# Reading a minibinder's interface with thymidylate kinase

The starting design is a 90-residue minibinder that lays a four-stranded sheet against thymidylate kinase from Flavobacteriales.

Target sequence: MKLAIIIEGIQNSGKTSTILHFVNQYQNRTLKQLRAGWQNLFINPLIFSTLKVNPYVISSSPSESGVKLGQRFQNYKGLPDILILAEQLNGKNQLDTEAFLINNGYNIIKHQINNINGSSDWERFDKSNKVLKLTNRSNEIMLDIINFIKINNII

Starting binder: MNVDFAKLAARVKKKFKDRIESVTFSEITIENGRGAYLFIRFKNGDYLGFFVRVRDGGEVNVKLDAQSNDPKVDVDEVSRAVYDLAKAQL

Here is the predicted structure of the unmutated complex.
């Protein structure tokens, strides 16, 4: 079973910042810039041990880059089991992105950033709440991954 | 336009000899030219992914898209080689 987590929003809504913060929160170093690729993330599910996960992460959306997921992965050695990507709300490739994921057996979880300057974690951030909102978003994303791993291990 | 992306991939692999495990590509559609997404796996575990675009007038553009974290390979060296080898076909 495969997992795809989509961070969705309009242009400049904080999609890239959300994904960069998530990766930095769970790896052994701090990146200033996030290229597409596999990440080595480490989680500690409080009780017993560090769990290593290796998602493929794409911080720039297929709609914004103009490169569809199929084009990116056409000659790759298999598809990632866990994929985390940005996508533009109503973007030119949004439907193709979702169709590719469905056709390749991905369970899709979407987190939409609402274009509202409000207090909720998935509403736009400002200077005063950026770290808090991005940390909370990152915790939610990692929980999605943990829950997916637990479900598959039970079956 | 006279670019051959399979030849480009083969020559990139040859230029870096024993350091490269594989070079693959997928052709992408662009306006006024031809393009490809070129993916290079190195034997040390590093990887680099490039968009390579060759415009009808002979302009070559190479853009880094994907990379391994803290790569040991010299990214600028590889990028320049991809550009030079693509340009050399023109």
């Amino acid at each position: 079973m495969k997992l795809a987590i989509i961070i969705e929003g309009i242009q400049n809504s904080g999609k890239t910042s959300t994904i960069l913060h998530f990766v930095n929160q769970y790896q052994n170093r701090t990146l200033k810039q996030l290229r597409a690729g596999w990440q080595n993330l480490f989680i500690n599910p409080l009780i017993f041990s560090t769990l290593k996960v290796n998602p493929y992460v794409i911080s720039s959306s297929p709609s914004e880059s103009g490169v569809k997921l199929g084009q990116r992965f056409q000659n790759y050695k298999g598809l990632p089991d866990i994929l985390i990507l940005a996508e533009q709300l109503n973007g030119k490739n949004q439907l193709d992105t979702e169709a590719f994921l469905i056709n390749n057996g991905y369970n899709i979880i979407k987190h939409q950033i609402n274009n509202i300057n409000g207090s909720s974690d998935w509403e736009r951030f400002d200077k005063s709440n950026k770290v808090l909102k991005l940390t909370n978003r990152s915790n939610e994303i990692m929980l999605d991954i943990i829950n997916f791993i637990k479900i598959n291990n039970i079956i | 336009m006279n670019v051959d992306f399979a030849k480009l991939a083969a020559r990139v692999k040859k230029k870096f000899k024993d350091r490269i495990e594989s070079v693959t590509f997928s052709e992408i559609t662009i306006e006024n030219g031809r393009g490809a997404y070129l993916f290079i796996r190195f034997k040390n575990g590093d990887y680099l992914g490039f968009f390579v675009r060759v415009r009808d007038g002979g302009e070559v553009n190479v853009k880094l898209d994907a990379q391994s974290n803290d790569p040991k390979v010299d990214v600028d060296e590889v990028s320049r080689a991809v550009y030079d080898l693509a340009k050399a076909q023109l």

All structures and binding outcomes here come from a prediction model, and none is measured in an assay.

The binder's fourth strand pairs with a target strand, through backbone hydrogen bonds from Asp65 and Gln67 to target Ala36. Asp65 also forms a salt bridge with target Arg72. Across the sheet, binder Tyr47 rests on target Gly37 and Trp38, while binder Tyr37, Phe39 and Phe51 meet target Arg72, Tyr76 and Val67, respectively. The first strand runs past target Gln71, Gln74 and Asn75.

## The sheet's edges

What does F25A, on the binder's first strand, do?

The modelled interface improves. Phe25 makes a backbone hydrogen bond to target Asn75, whereas Ala25 has no lasting contact. Binder Thr24 also leaves Asn75, but Tyr37 gains packing against target Val67, and Phe51 against target Ser65. Removing the ring may let the sheet settle differently. F25A is carried forward.

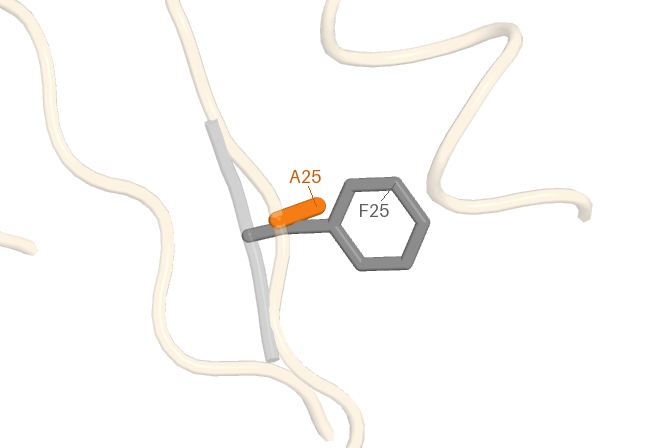
F25A, with the old binder laid onto the new pose and no target residue near enough to draw; close-ups show old side chains in gray, new ones in orange and target residues in blue. Dashes in these pictures mark polar contacts in a single prediction; the discussion ignores those that don't recur across predictions.

How do E21R on the first strand and D65L on the fourth fare together?

They bring a large predicted loss and are dropped. Glu21 only grazes target Lys77, while Asp65 holds both Ala36 and Arg72 of the target. The variant cannot be placed reliably, so its contacts are unknown. Leucine's inability to form the salt bridge is a plausible cause, though arginine near Lys77 could also be unfavorable.

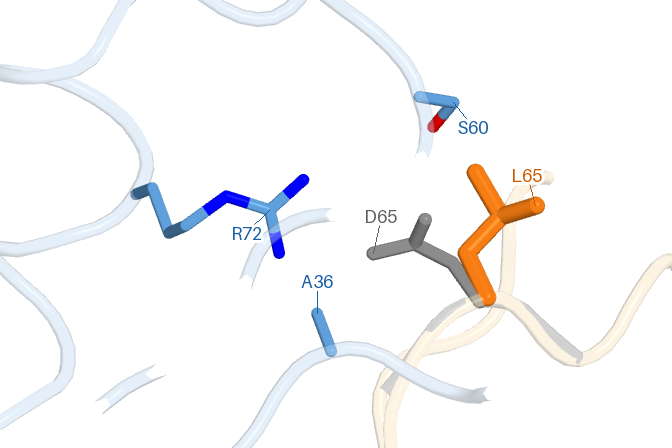
D65L laid onto the earlier design's pose, with target Ala36, Ser60 and Arg72.

What follows from T29D, in the loop after the first strand?

The modelled interface deteriorates sharply, and the variant is set aside. Thr29 has no regular partner, and Asp29 merely brushes target Gln71. The packing that Tyr37 and Phe51 gained in the first round disappears, suggesting a shifted fit, although the contacts hardly explain so large an effect.

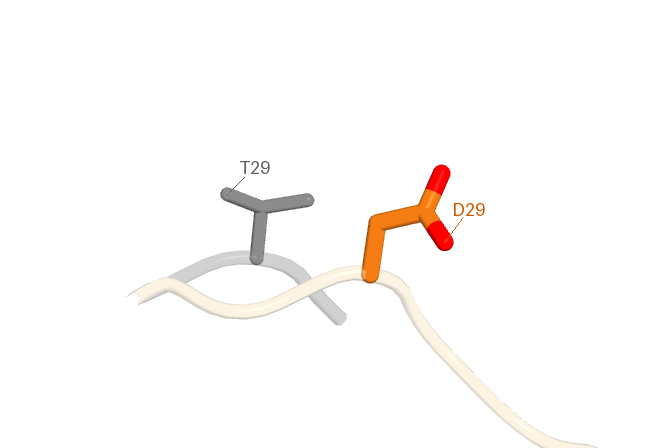
T29D, with no target residue close enough to show.

## The central strands and their surroundings

What happens with R41W on the second strand and Y47Q on the third?

This variant is predicted to bind far worse and is not kept. In the best design so far, Arg41 hydrogen-bonds to the backbone of target Asn75. Tyr47 bonds to the backbone of target Trp38 and lies against Trp38 and Tyr76. With both replaced, no dependable pose emerges. Tryptophan lacks arginine's flexible reach and glutamine lacks tyrosine's broad ring, so either could be responsible.

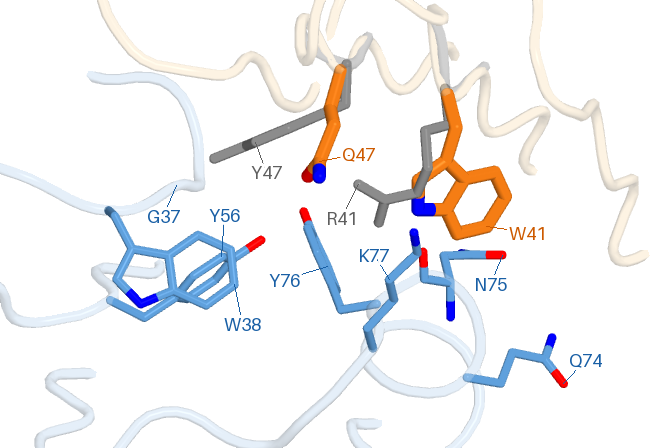
Y47Q and R41W laid onto the earlier design's pose, with target residues including Trp38, Asn75 and Tyr76.

How does T29D behave when joined by F51I on the third strand?

The pair gives a predicted gain, and both are carried forward. Phe51 touches target Ser65 and Val67, while Ile51 keeps only Val67. Asp29 now makes a backbone hydrogen bond to target Lys92. Since T29D alone is predicted to be harmful, F51I accounts for the turnaround. A compact, branched side chain may fit the valine better than a ring does.

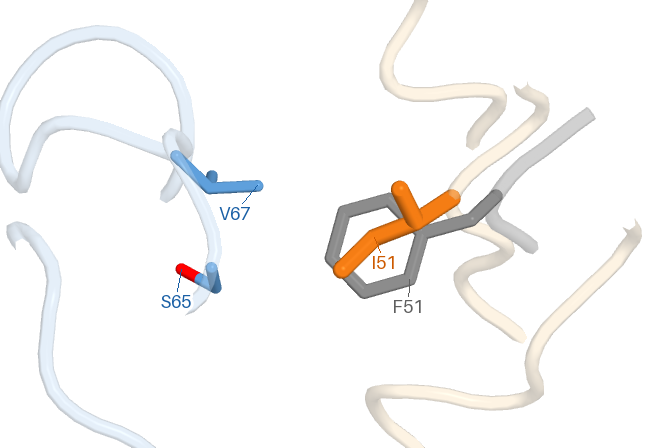
F51I beside target Ser65 and Val67.

What comes of combining I20A, in a loop, with F39L on the second strand?

The design is predicted to bind better and becomes the best design so far. Position 20 has no stable contact before or after. Leu39 keeps the packing against target Asn75 and Tyr76 and adds a backbone hydrogen bond to Asn75. Binder Ser22 and Thr24 now engage Asn75 too, and Glu21 forms a salt bridge with target Lys77. The first strand seems to sit closer, but either substitution might allow that.

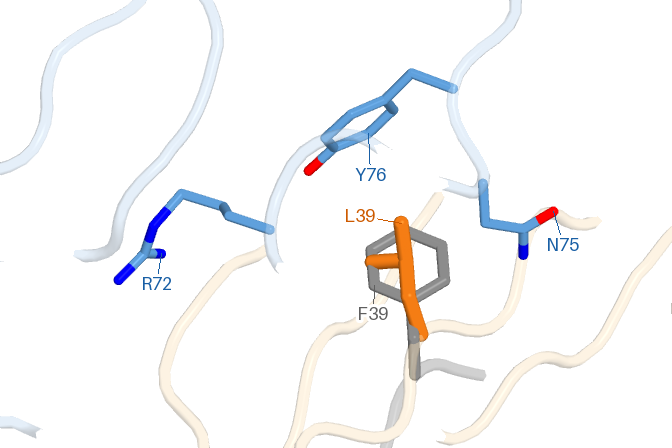
F39L with target Arg72, Asn75 and Tyr76.

Does V23H, on the first strand, make a difference?

The prediction is essentially unchanged, and Val23 stays. Valine and histidine both only skim target Asn75. Binder Thr24 picks up packing against target Gln74, without evident benefit.

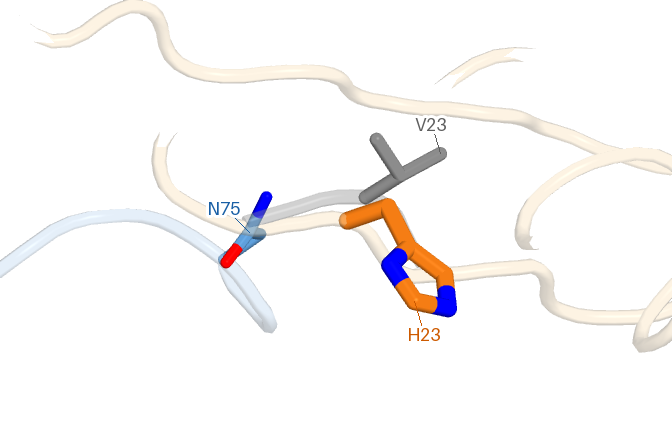
V23H near target Asn75.

What about A88E, in the binder's second helix?

It is predicted to be harmless, and is not adopted. Neither residue keeps in touch with the target, which probably explains why the charge is tolerated. A new hydrogen bond from binder Ser26 to target Gln74 brings no clear advantage.

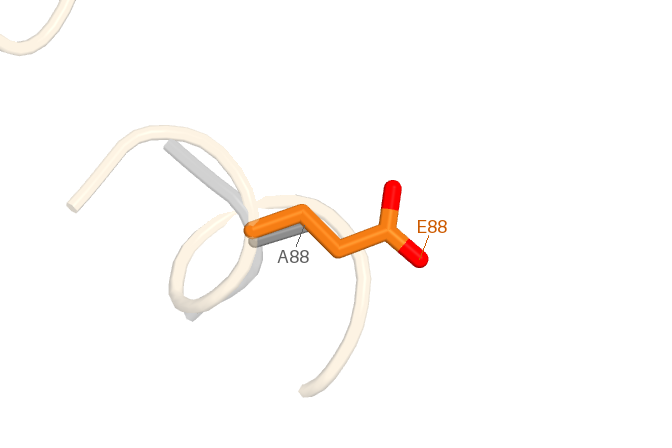
A88E, with no target residue within drawing range.

What if R19E, in a loop, accompanies the reversal L39F?

The modelled interface holds level, so Arg19 and Leu39 remain. Position 19 has no steady partner either way. Phe39 still lies against target Asn75 and Tyr76, but the backbone hydrogen bond goes, along with the recently gained contacts of binder Glu21, Ser22 and Thr24. Unless R19E compensates, those contacts matter little, which cautions against crediting the earlier gain to leucine alone.

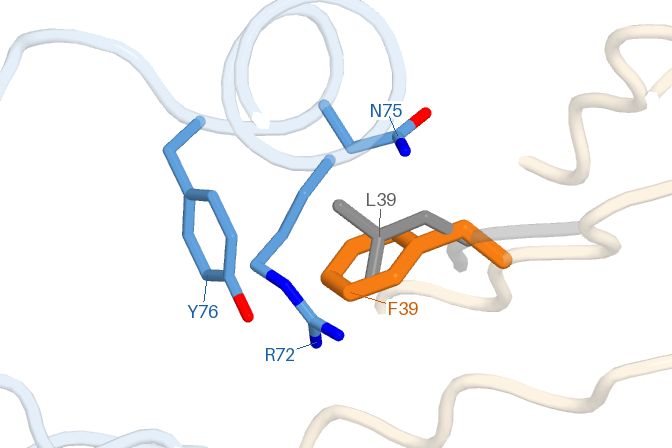
L39F with target Arg72, Asn75 and Tyr76.

## Around target Ala36, Arg72 and Asn75

How does the fourth strand respond to L64W with D65F?

The predicted loss is large, and both are discarded. Leu64 lies against target Arg35 and makes a backbone hydrogen bond to it, while Asp65 pairs with target Ala36 and Arg72. The variant has no trustworthy placement. Two big rings may crowd the paired strands, and the salt bridge is again impossible. Both rounds that replace Asp65 fare badly, though neither changes it alone.

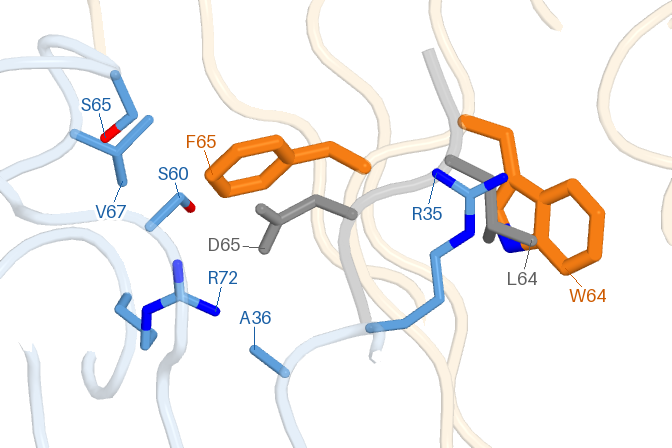
D65F and L64W among target residues including Arg35, Ala36 and Arg72.

What does an aromatic ring do on the first strand, as T24F?

It yields neither a predicted gain nor a loss, and Thr24 stays. Threonine touches target Asn75, and phenylalanine covers Gln74 as well. Binder Ser26 gains a hydrogen bond to Gln74, while Arg41 loses its packing against Asn75. These changes may offset one another.

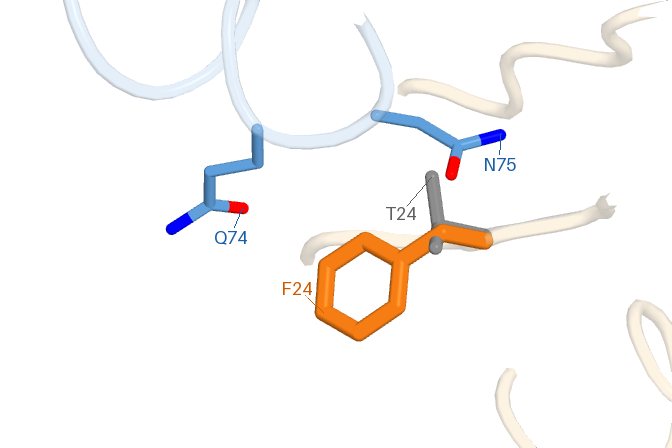
T24F beside target Gln74 and Asn75.

How do I28L and L39K, on the first and second strands, compare with the best design so far?

They are predicted to be harmful and are not kept. Ile28 covers target Gly66 and Val67, but Leu28 reaches only Val67. Lys39 retains target Tyr76 and bonds to the backbone of Arg72 and Gln74, yet gives up Asn75. Binder Glu21, Ser22 and Thr24 also lose contacts. Placing a charge where leucine and phenylalanine both fit may cost more than the new bonds repay, though I28L could contribute.

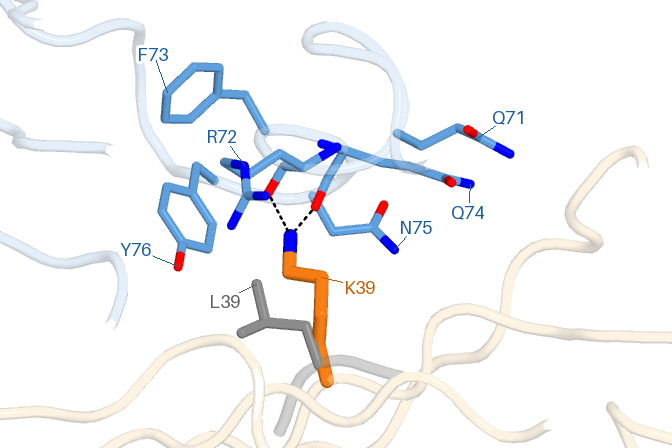
L39K with the target stretch from Gln71 to Tyr76.

What results from Y37R on the second strand and R53G on the third?

The modelled interface deteriorates greatly, and the pair is dropped. Tyr37 rests on target Val67 and Arg72 and hydrogen-bonds to the latter. Arg37 finds several hydrogen bonds, but loses Val67 and puts a positive charge beside Arg72, so repulsion is a reasonable suspect. Arg53 scarcely reaches target Ser65 and Gly53 has no steady contact, but glycine might also loosen the strand.

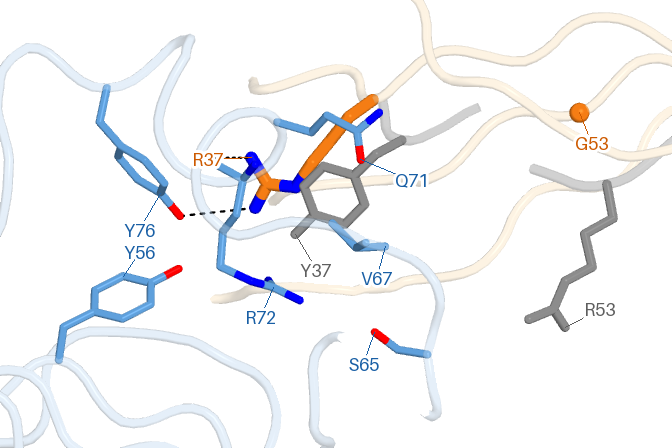
Y37R and R53G with target residues including Ser65, Val67, Arg72 and Tyr76.

What is the effect of A66V, on the fourth strand?

The variant is predicted to bind far worse, so Ala66 stays. Alanine sits against target Ala36, between the two binder residues that pair with that residue's backbone. With valine, the binder finds no convincing pose. This single substitution suggests that there is no room for two more methyl groups.

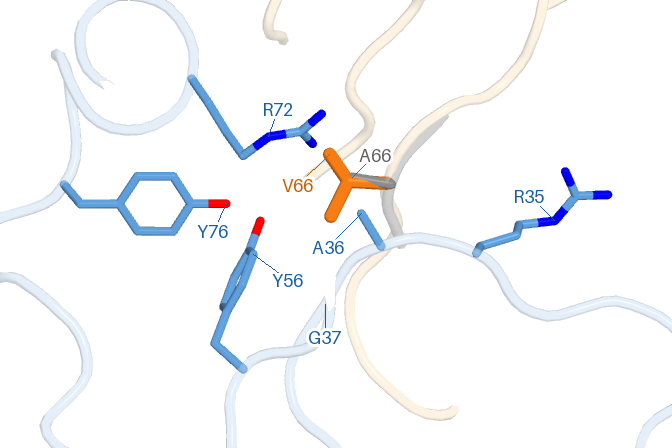
A66V with target residues including Ala36, Tyr56, Arg72 and Tyr76.

And Q67D, one position along?

The result is a predicted loss, and Gln67 is retained. Both residues lie against target Arg35 and keep the backbone pairing with Ala36, and binder Asn69 even gains a hydrogen bond to target Arg29. The contacts do not explain the loss. Aspartate's poorer fit to strand geometry is one possibility.

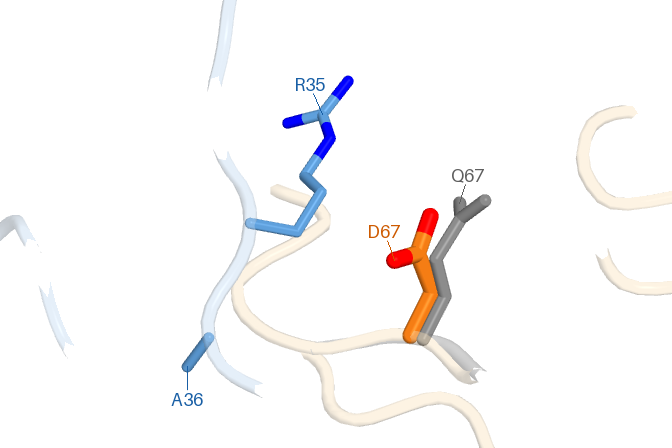
Q67D beside target Arg35 and Ala36.

What happens when R41G removes a side chain from the second strand?

The modelled interface deteriorates, so Arg41 stays. Arginine hydrogen-bonds to target Asn75 and stretches along Asn75, Tyr76 and Lys77, despite the lysine's like charge. Glycine hardly reaches Asn75. Binder Glu21 loses its salt bridge, and Ser26 trades target Gln71 for Gln74. The arginine's bonds and packing appear to outweigh any repulsion.

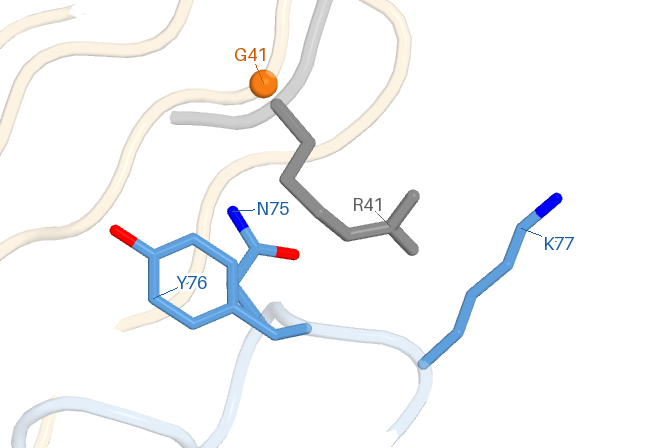
R41G with target Asn75, Tyr76 and Lys77.

## The loop after the first strand

What does D29S do in this loop?

It is predicted to be harmless but no help, and Asp29 remains. In the best design so far, Asp29 only grazes target Lys92, and Ser29 has no lasting contact. Binder Tyr37 loses its hydrogen bond to target Arg72 at no apparent cost. Aspartate seems dispensable here, which supports F51I as the source of their joint gain.

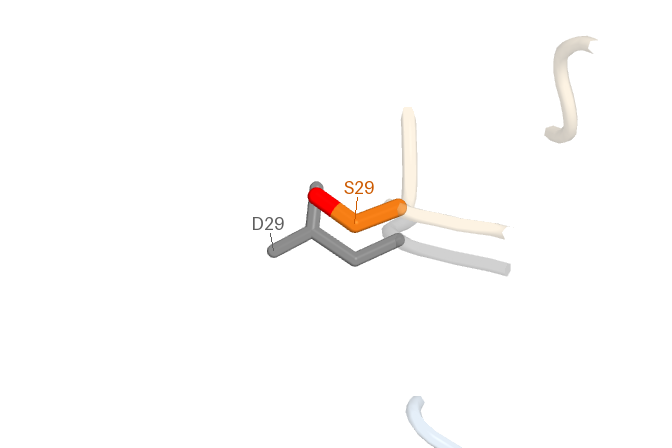
D29S, with no target residue near enough to appear.

## The whole interface

The best design overall carries I20A, F25A, T29D, F39L and F51I. It is predicted to bind far better than the start, with a confidently modelled interface.

Final binder: MNVDFAKLAARVKKKFKDRAESVTASEIDIENGRGAYLLIRFKNGDYLGFIVRVRDGGEVNVKLDAQSNDPKVDVDEVSRAVYDLAKAQL

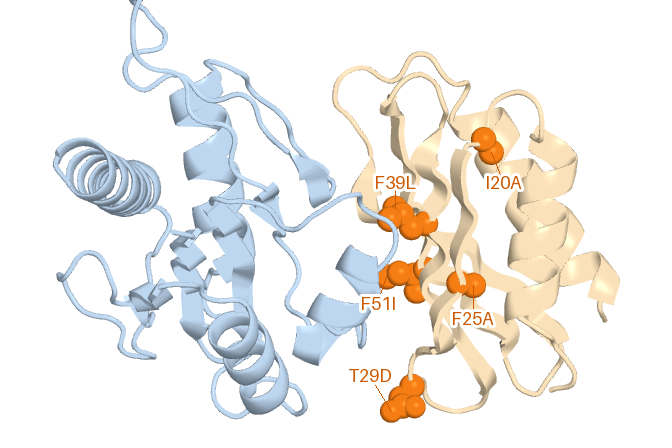
The final complex, with the target pale blue, the binder pale orange and side chains that differ from the start as orange spheres.

The predictions favor a fourth strand fitted closely to target Arg35 and Ala36, with a small alanine at binder position 66 and glutamine over aspartate at 67. They also support Leu64 and an acidic Asp65 facing target Arg72, though that evidence comes from paired substitutions.

Across the sheet, they favor isoleucine at binder position 51 against target Val67, leucine or phenylalanine at 39 against target Tyr76, and a long Arg41 along target Asn75 to Lys77. Tyrosines at 37 and 47 supply both packing and hydrogen bonds, and alanine is preferred to phenylalanine at 25. Positions 23, 24 and 88 tolerate the substitutions tried.

The predictions argue against added bulk at binder positions 64 to 66 and against stripping the side chain from 41. Less certainly, they also disfavor positive charge at 37 or 39 and loss of the ring at 47.